# Designing a minibinder for a C_GCAxxG_C_C family protein

A glycine sits in a surface loop of the target, a C_GCAxxG_C_C family protein from Bacteroidia, where its lack of a side chain leaves the backbone open to a partner. Nearby, helices and loops present a mix of hydrophobic and polar residues. The binder is a 94-residue minibinder that faces this site mainly with two strands.

Target sequence: MKKVDESLSLFKSGNSCAQSILMPFGKEYFKNPEDSARLAAGFEAGIAFKGEVCGAVSGAVMAIGLKYGHSNPSEELSKEQLYKLTKEYLTTFESKCGSTVCNKLLNVDISTQEGIDHAISNNLFDKVCTNAIKTSAEILDGIFENNKEI

Starting binder sequence: GERRIIEGRRLYIQLEDGRKMIYNARVVEIDGRYYFILAAHDGSAEIIRLRRPEDAREAMRIIRRAERRMEQEDSRERARIVLRALERVERELQ

Computed backbone of the complex, before any changes:
């Protein structure tokens, strides 16, 4: 199963946008794969429903960090590549989706009951968040394919 | 303990007071025991310990059936269907 399809299936099954990205793209870097879901859990709905950074974006940044990130401050080359790839991801996502901010993607304030009502009434979670997840996963596939030799 | 999600489903439900809610219905295994969890986006949750591992599949079957019925009903009836599904899981599988 392609990781994009896995991400979409995870979201349909009730996982957050962030879990839906981090689990397929990041689970191999954990001794216990379930910990990828635990790490991503708080990033739901723009960080615990605050409407901040989109969970699909947060999940992707974490996945990039797991694959290319440095754990030792003296690893300057790894740091340069990490920031380059992370910025490439963010620029591409913003270009394709319009924003990296959950509230802006949905055009509601999801931290309010009124915003939740509107989003559900207009099927925004399924329309907007599914597209964000698909887009995020496709960008990650491209980045990971083009940078395998690290 | 280690937690493993066996199956889950996101549901969008309008409550009788008019509010709309995001619910996640899940069956999870924690330390060899199985639980049915219905959690709302506001942090509230109902947790039912299942008597047997095979009841996990039946709990999700009950939720999937409720989901299909909700597609055919208005918002008030959807909340009632979810409540009845939860009561069935509690009565029959706890």
């Amino acid at each position: 199963m392609k990781k994009v399809d896995e991400s979409l299936s995870l979201f349909k099954s009730g996982n957050s946008c962030a879990q839906s990205i981090l689990m397929p793209f990041g689970k191999e870097y954990f001794k216990n794969p379930e910990d990828s879901a635990r790490l991503a859990a708080g990033f739901e709905a723009g960080i615990a429903f605050k409407g901040e950074v989109c969970g699909a974006v947060s999940g992707a940044v974490m996945a990039i960090g797991l694959k290319y990130g440095h754990s030792n401050p003296s690893e300057e080359l790894s740091k340069e590549q990490l920031y380059k790839l992370t910025k490439e991801y963010l620029t591409t996502f913003e270009s394709k989706c319009g924003s990296t901010v959950c509230n802006k993607l949905l055009n509601v304030d999801i931290s309010t009951q009124e915003g939740i009502d509107h989003a559900i009434s207009n099927n925004l979670f399924d329309k907007v968040c599914t597209n964000a997840i698909k887009t995020s996963a496709e960008i990650l596939d491209g980045i990971f394919e083009n940078n395998k030799e690290i | 303990g280690e937690r493993r999600i066996i199956e889950g489903r996101r549901l969008y439900i309008q409550l009788e007071d008019g509010r709309k809610m995001i619910y996640n219905a899940r069956v999870v295994e924690i330390d060899g025991r199985y639980y049915f969890i219905l959690a709302a986006h506001d942090g509230s949750a109902e947790i039912i310990r299942l008597r047997r591992p095979e009841d996990a599949r039946e709990a999700m079957r009950i939720i999937r059936r409720a989901e299909r019925r909700m597609e055919q009903e208005d918002s008030r009836e959807r909340a009632r269907i979810v409540l009845r599904a939860l009561e069935r899981v509690e009565r029959e599988l706890q």

All structures and gains or losses in binding described here are predictions, with nothing measured. Each variant is compared with the parent sequence, the best design up to that point.

## The first strand and the glycine loop

What happens when Gly1Trp, Gly8His, Arg9Ser and Met21Leu are combined? Binder Arg9 makes a backbone-to-backbone hydrogen bond with target Ser13. The other three only graze the target: Gly1 at Arg38, Gly8 at Ser13, and Met21 at Gln113 and Ile120.

The variant underperforms badly in silico and cannot be placed reliably on the target. Bulky rings in place of glycines may crowd the interface, but no single change can be blamed.

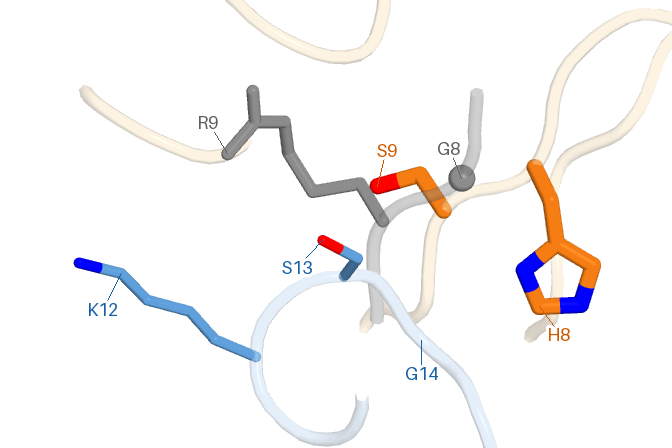
Gly8His and Arg9Ser beside target Lys12, Ser13 and Gly14, with old side chains gray, new ones orange and target residues blue. In every panel, a dashed line is a polar contact in that particular model; the text counts only contacts that most of the models share.

How do Arg3Lys, Arg9Asp and Arg10His fare together? Binder Arg3 brushes target Glu34 and Arg38, and Arg9 bonds to Ser13. Arg10 lies against target Phe11 and Gly14 and hydrogen-bonds to the Asn15 backbone.

This set underperforms in silico, and its binding arrangement is uncertain. Histidine may lack arginine's reach, though the charge reversal at position 9 could also matter.

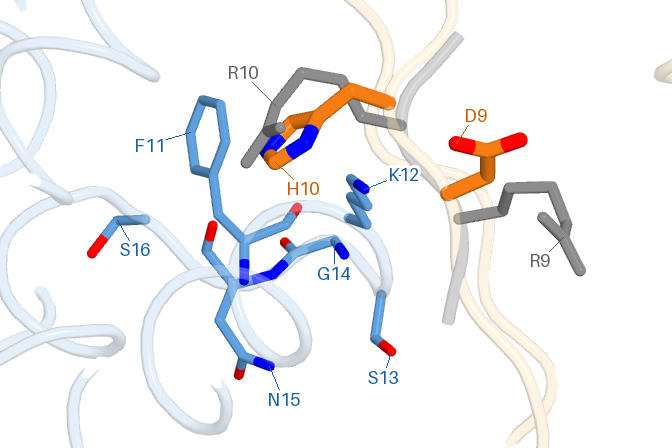
Arg10His and Arg9Asp beside target residues Phe11 through Ser16.

What does Arg10Ser do alone? It replaces the arginine that spans target Phe11, Gly14 and Asn15.

It underperforms by a wide margin in silico, with no dependable model of the complex. Arginine probably suits this loop because its long chain covers surface while its tip donates hydrogen bonds to exposed backbone. Serine is too short to do both.

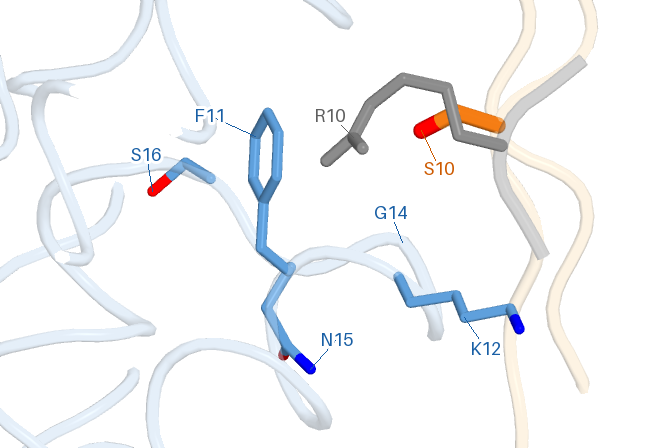
Arg10Ser near target Phe11, Gly14 and Asn15.

## The second strand and a binder loop

Where do Ile5His, Lys20Glu and Ile22Leu lead? Binder Ile5 skims target Asn15, and Ile22 rests against target Phe49 and Phe125. Lys20 hydrogen-bonds through its backbone to target Gln113 and Asp117, lies along Asp117 and Ile120, and also bonds to Ser121.

The variant underperforms in silico and has no clear placement. Glutamate beside target Asp117 could be repelled, and leucine favors strands less than isoleucine does, but these effects are not separated.

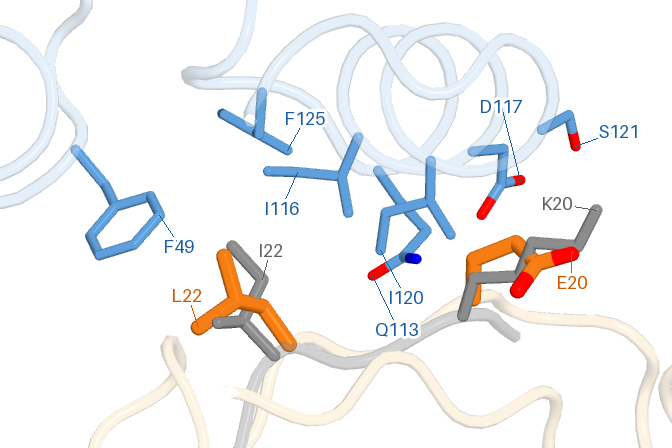
Lys20Glu and Ile22Leu with target Phe49, Asp117, Ile120, Ser121 and Phe125.

What is the effect of Gln72Asp? This binder loop glutamine has no lasting contact with the target.

The change outperforms the parent sequence in silico and is carried forward. Asp72 makes no lasting contact either, but binder Arg78 gains a salt bridge to target Asp126, while Arg9 loses its backbone bond to target Ser13. The benefit may be indirect, through a shift in how the binder's second helix sits.

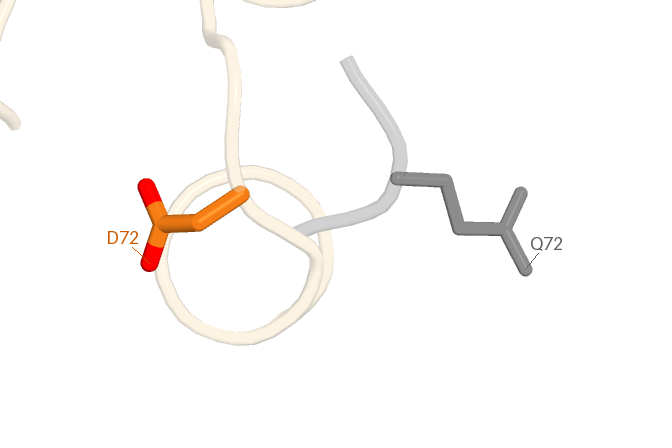
Gln72Asp, with the old binder laid onto the new pose and no target residue close enough to draw.

## Both strands along the target loop

How does Gly8Ser compare? Binder Gly8 makes only glancing contact with target Ser13 and Gly14.

It roughly matches the parent sequence in silico and is not kept. Ser8 hydrogen-bonds to the target's Ser13 backbone, and binder Asn24 to the Gly14 backbone. Extra hydrogen bonds need not bring a net gain, perhaps because they replace bonds to water.

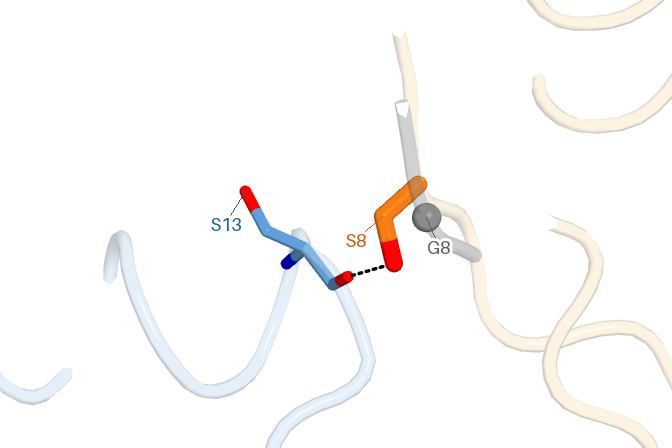
Gly8Ser beside target Ser13.

What follows from Arg9Gln, Lys20Asn, Met21Asn and Arg26Thr? Binder Arg9 now leans on target Ser13, and Lys20 holds its contacts from Gln113 to Ser121. Met21 grazes target Gln113 and Ile120, and Arg26 grazes Gly14.

In silico, the combination underperforms severely and yields no trustworthy complex. Adjacent asparagines may weaken the second strand and lose the reach of lysine and methionine, though the other changes could contribute.

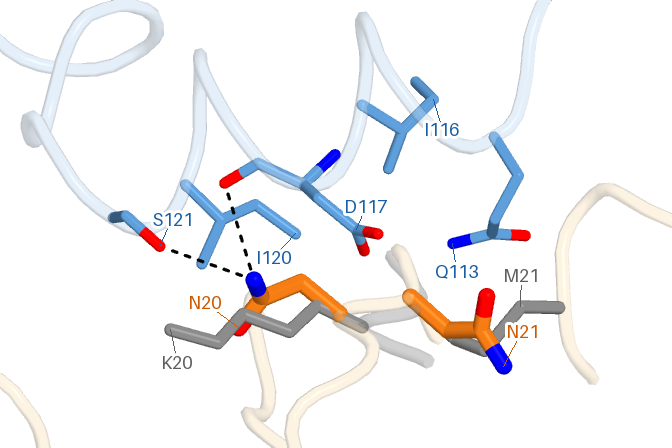
Lys20Asn and Met21Asn near target Gln113, Asp117, Ile120 and Ser121.

And what of Gly8Ser, Arg9Met, Arg26Gln and His41Ala? Binder Gly8, Arg9 and Arg26 lie along target Ser13 and Gly14, while His41 sits against target Phe49 and Ile116.

This variant outperforms the parent sequence in silico, and all four changes are kept. Ser8 and Asn24 bond to the target's Ser13 backbone, Met9 and Arg78 rest against target Lys12, and Arg10 gains a backbone-to-backbone bond with that lysine. Ala41 retains contact with target Phe49, while Gln26 has no steady partner.

Removing positive charge near the lysine may let the strand settle closer. Since Gly8Ser alone makes little difference, the gain seems to need at least one of its companions.

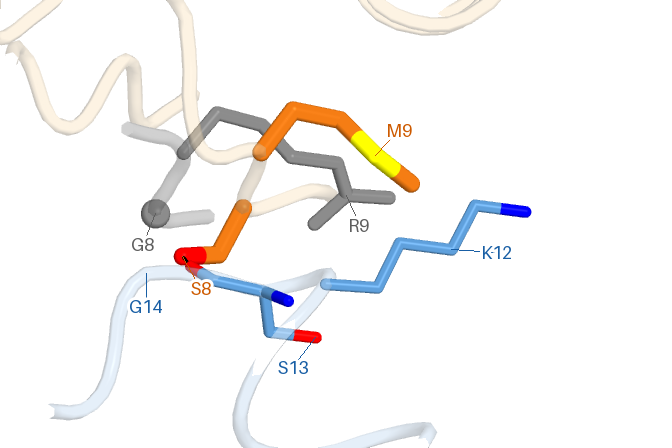
Arg9Met and Gly8Ser beside target Lys12, Ser13 and Gly14.

## The second helix and target Asp126

What does Asp74Gly do? Binder Asp74, in the second helix, sits near the like charge of target Asp126.

The variant underperforms heavily in silico, and its position on the target is unresolved. Relief of repulsion would suggest the opposite, so the contacts do not explain this. Glycine may loosen the helix that carries Arg78.

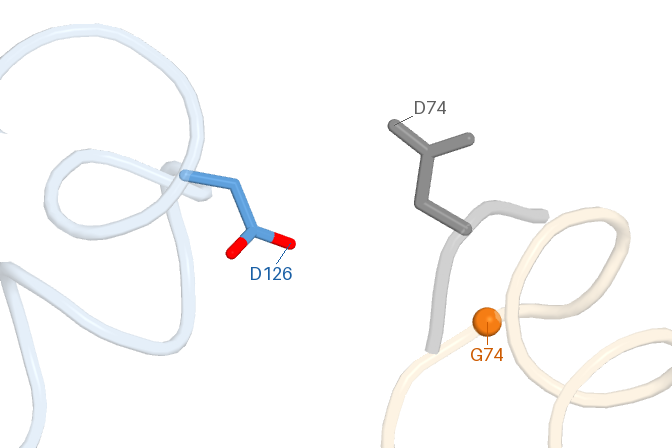
Asp74Gly near target Asp126, with the variant laid onto the earlier design's pose.

How does Asp74Gly behave alongside Gln14Pro and Ile81Ala? Binder Asp74 is again near target Asp126, Gln14 has no steady target contact, and Ile81 brushes target Lys12.

Together they outperform the parent sequence in silico and are all carried forward. Gly74 lightly touches target Asp126, while Pro14 and Ala81 make no persistent target contact. The contacts do not explain the reversal. One or both added changes may adjust the fold so that it tolerates glycine and benefits from the lost charge.

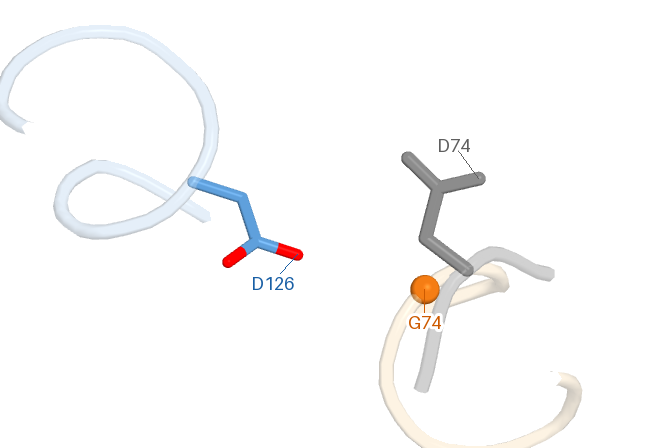
Asp74Gly beside target Asp126.

## The strands and the target helix

What comes of Lys20Leu? Binder Lys20 bonds through its backbone to target Gln113 and Asp117, lies along Asp117 and Ile120, and hydrogen-bonds to Ser121.

Leucine underperforms markedly in silico. It keeps the backbone bonds and the packing but loses the bond to target Ser121, which binder Glu71 now bonds to instead. Binder Tyr12 also stops resting against target Asp126. Lysine's charged tip therefore seems to matter, probably by reaching the serine and complementing target Asp117.

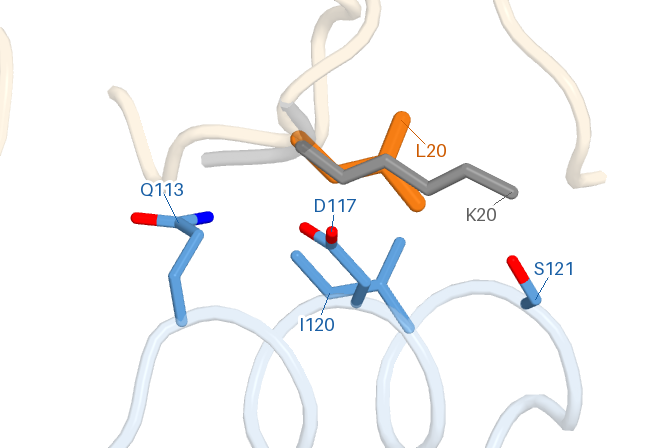
Lys20Leu with target Gln113, Asp117, Ile120 and Ser121.

What about Ser8Pro, Lys20Trp and Gly74Pro? Binder Ser8 touches target Ser13 and bonds to its backbone, Lys20 lies along the target helix at Asp117, and Gly74 grazes target Asp126.

The result is a large underperformance in silico, with no credible placement. Tryptophan also lacks lysine's charge, and prolines can distort both strands and helices, so several causes are plausible.

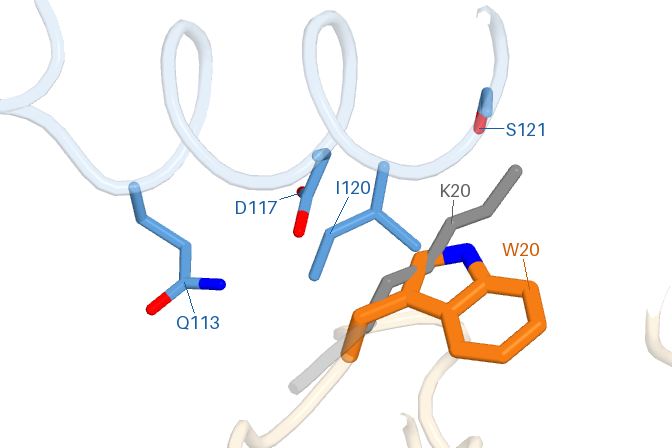
Lys20Trp with target Gln113, Asp117, Ile120 and Ser121.

How do Ser8Asn, Arg19Tyr and Met21Leu compare? Binder Ser8 bonds to the target's Ser13 backbone, Arg19 rests on target Gln113, and Met21 skims Gln113 and Ile120.

This trio underperforms greatly in silico, leaving the complex ill defined. Asparagine may fit poorly in serine's small space, but either second-strand change could be responsible.

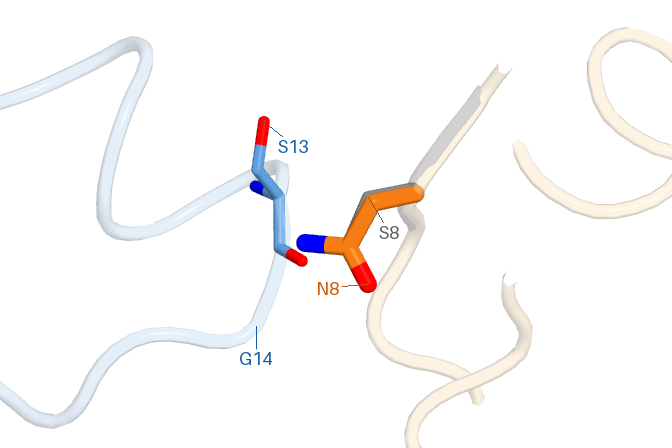
Ser8Asn near target Ser13 and Gly14, with the variant laid onto the earlier design's pose.

What results from Arg10Glu, Met21Phe and Ile22Leu? Binder Arg10 covers target Phe11 and Gly14 and bonds to the backbones of Phe11, Lys12 and Asn15. Met21 grazes the target helix, and Ile22 meets target Phe49 and Phe125.

Here the variant underperforms sharply in silico and finds no reliable fit. Glutamate cannot donate arginine's side-chain hydrogen bonds, which is consistent with the results for serine and histidine, though the other changes may add to the loss.

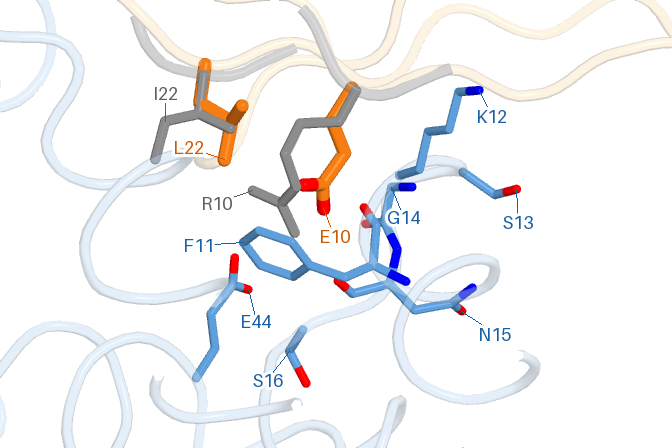
Arg10Glu and Ile22Leu near target Phe11, Gly14, Asn15 and Glu44, with the variant laid onto the earlier design's pose.

What does Met21Leu do by itself? Binder Met21 has only slight contact with target Gln113 and Ile120.

Even this conservative swap underperforms by a long way in silico, with no convincing bound structure. Such light contacts do not account for it. Flexible, unbranched methionine may support the binder's own packing, and its loss could contribute to the earlier results involving this position.

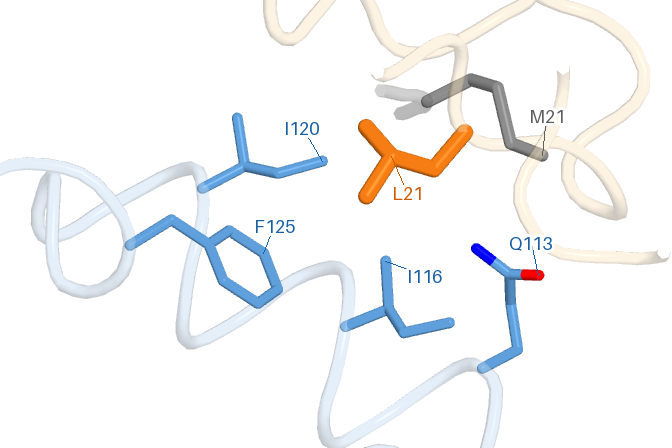
Met21Leu near target Gln113, Ile116, Ile120 and Phe125.

How do Tyr12Phe, Lys20Ser, Met21Leu and Arg78Ala fare? Binder Tyr12 lies against target Ile120, Phe125 and Asp126 and hydrogen-bonds to that aspartate. Arg78 forms a salt bridge with it and touches target Lys12. Lys20 and Met21 meet the target helix as before.

The variant underperforms drastically in silico and cannot be positioned with confidence. It removes the hydroxyl and the charge that engage target Asp126, but Met21Leu alone causes a large loss, so their importance remains unproven.

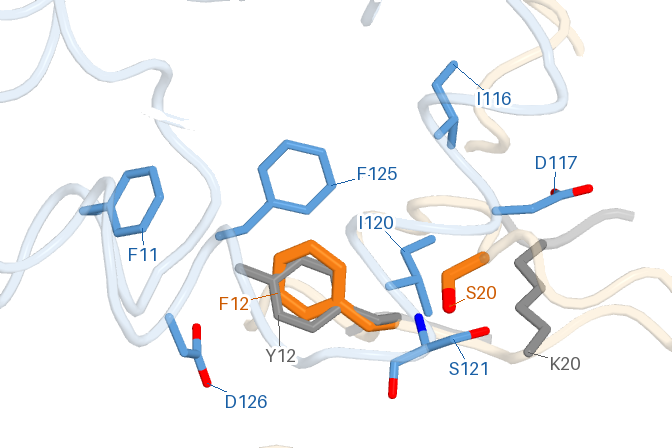
Lys20Ser and Tyr12Phe near target Asp117, Ile120, Ser121, Phe125 and Asp126, with the variant laid onto the earlier design's pose.

## What the target wants from a binder

The best design carries Gly8Ser, Arg9Met, Gln14Pro, Arg26Gln, His41Ala, Gln72Asp, Asp74Gly and Ile81Ala. It far outperforms the starting design in silico, and its interface is predicted with confidence.

Final binder sequence: GERRIIESMRLYIPLEDGRKMIYNAQVVEIDGRYYFILAAADGSAEIIRLRRPEDAREAMRIIRRAERRMEDEGSRERARAVLRALERVERELQ

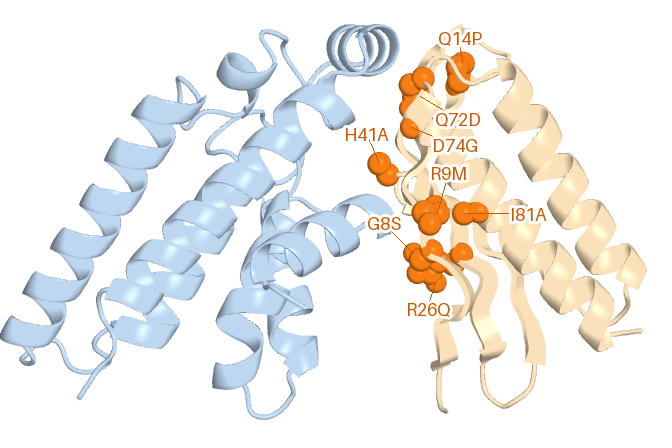
The final complex, with the target pale blue, the binder pale orange and side chains that differ from the start as orange spheres.

The predictions favor hydrogen-bond donors facing the target's open backbone from Phe11 to Asn15, above all a long arginine at binder position 10. Small polar Ser8 and Asn24 join it, with uncharged Met9 against target Lys12. Along the target helix, they favor lysine at position 20, which offers packing, positive charge and a bond to Ser121, with methionine beside it at 21.

In the model, binder Tyr12, Ile22 and Ala41 supply nonpolar contact to the patch of target Phe49, Ile120 and Phe125, while Tyr12 and Arg78 engage target Asp126. None of these binder residues is tested alone. Aspartate is favored at position 72, where it ends up against target Asn123 despite lying near Asp126.

The predictions argue against shortening Arg10, removing the charged tip of Lys20, swapping Met21 for leucine, or introducing Gly74 without its accompanying changes.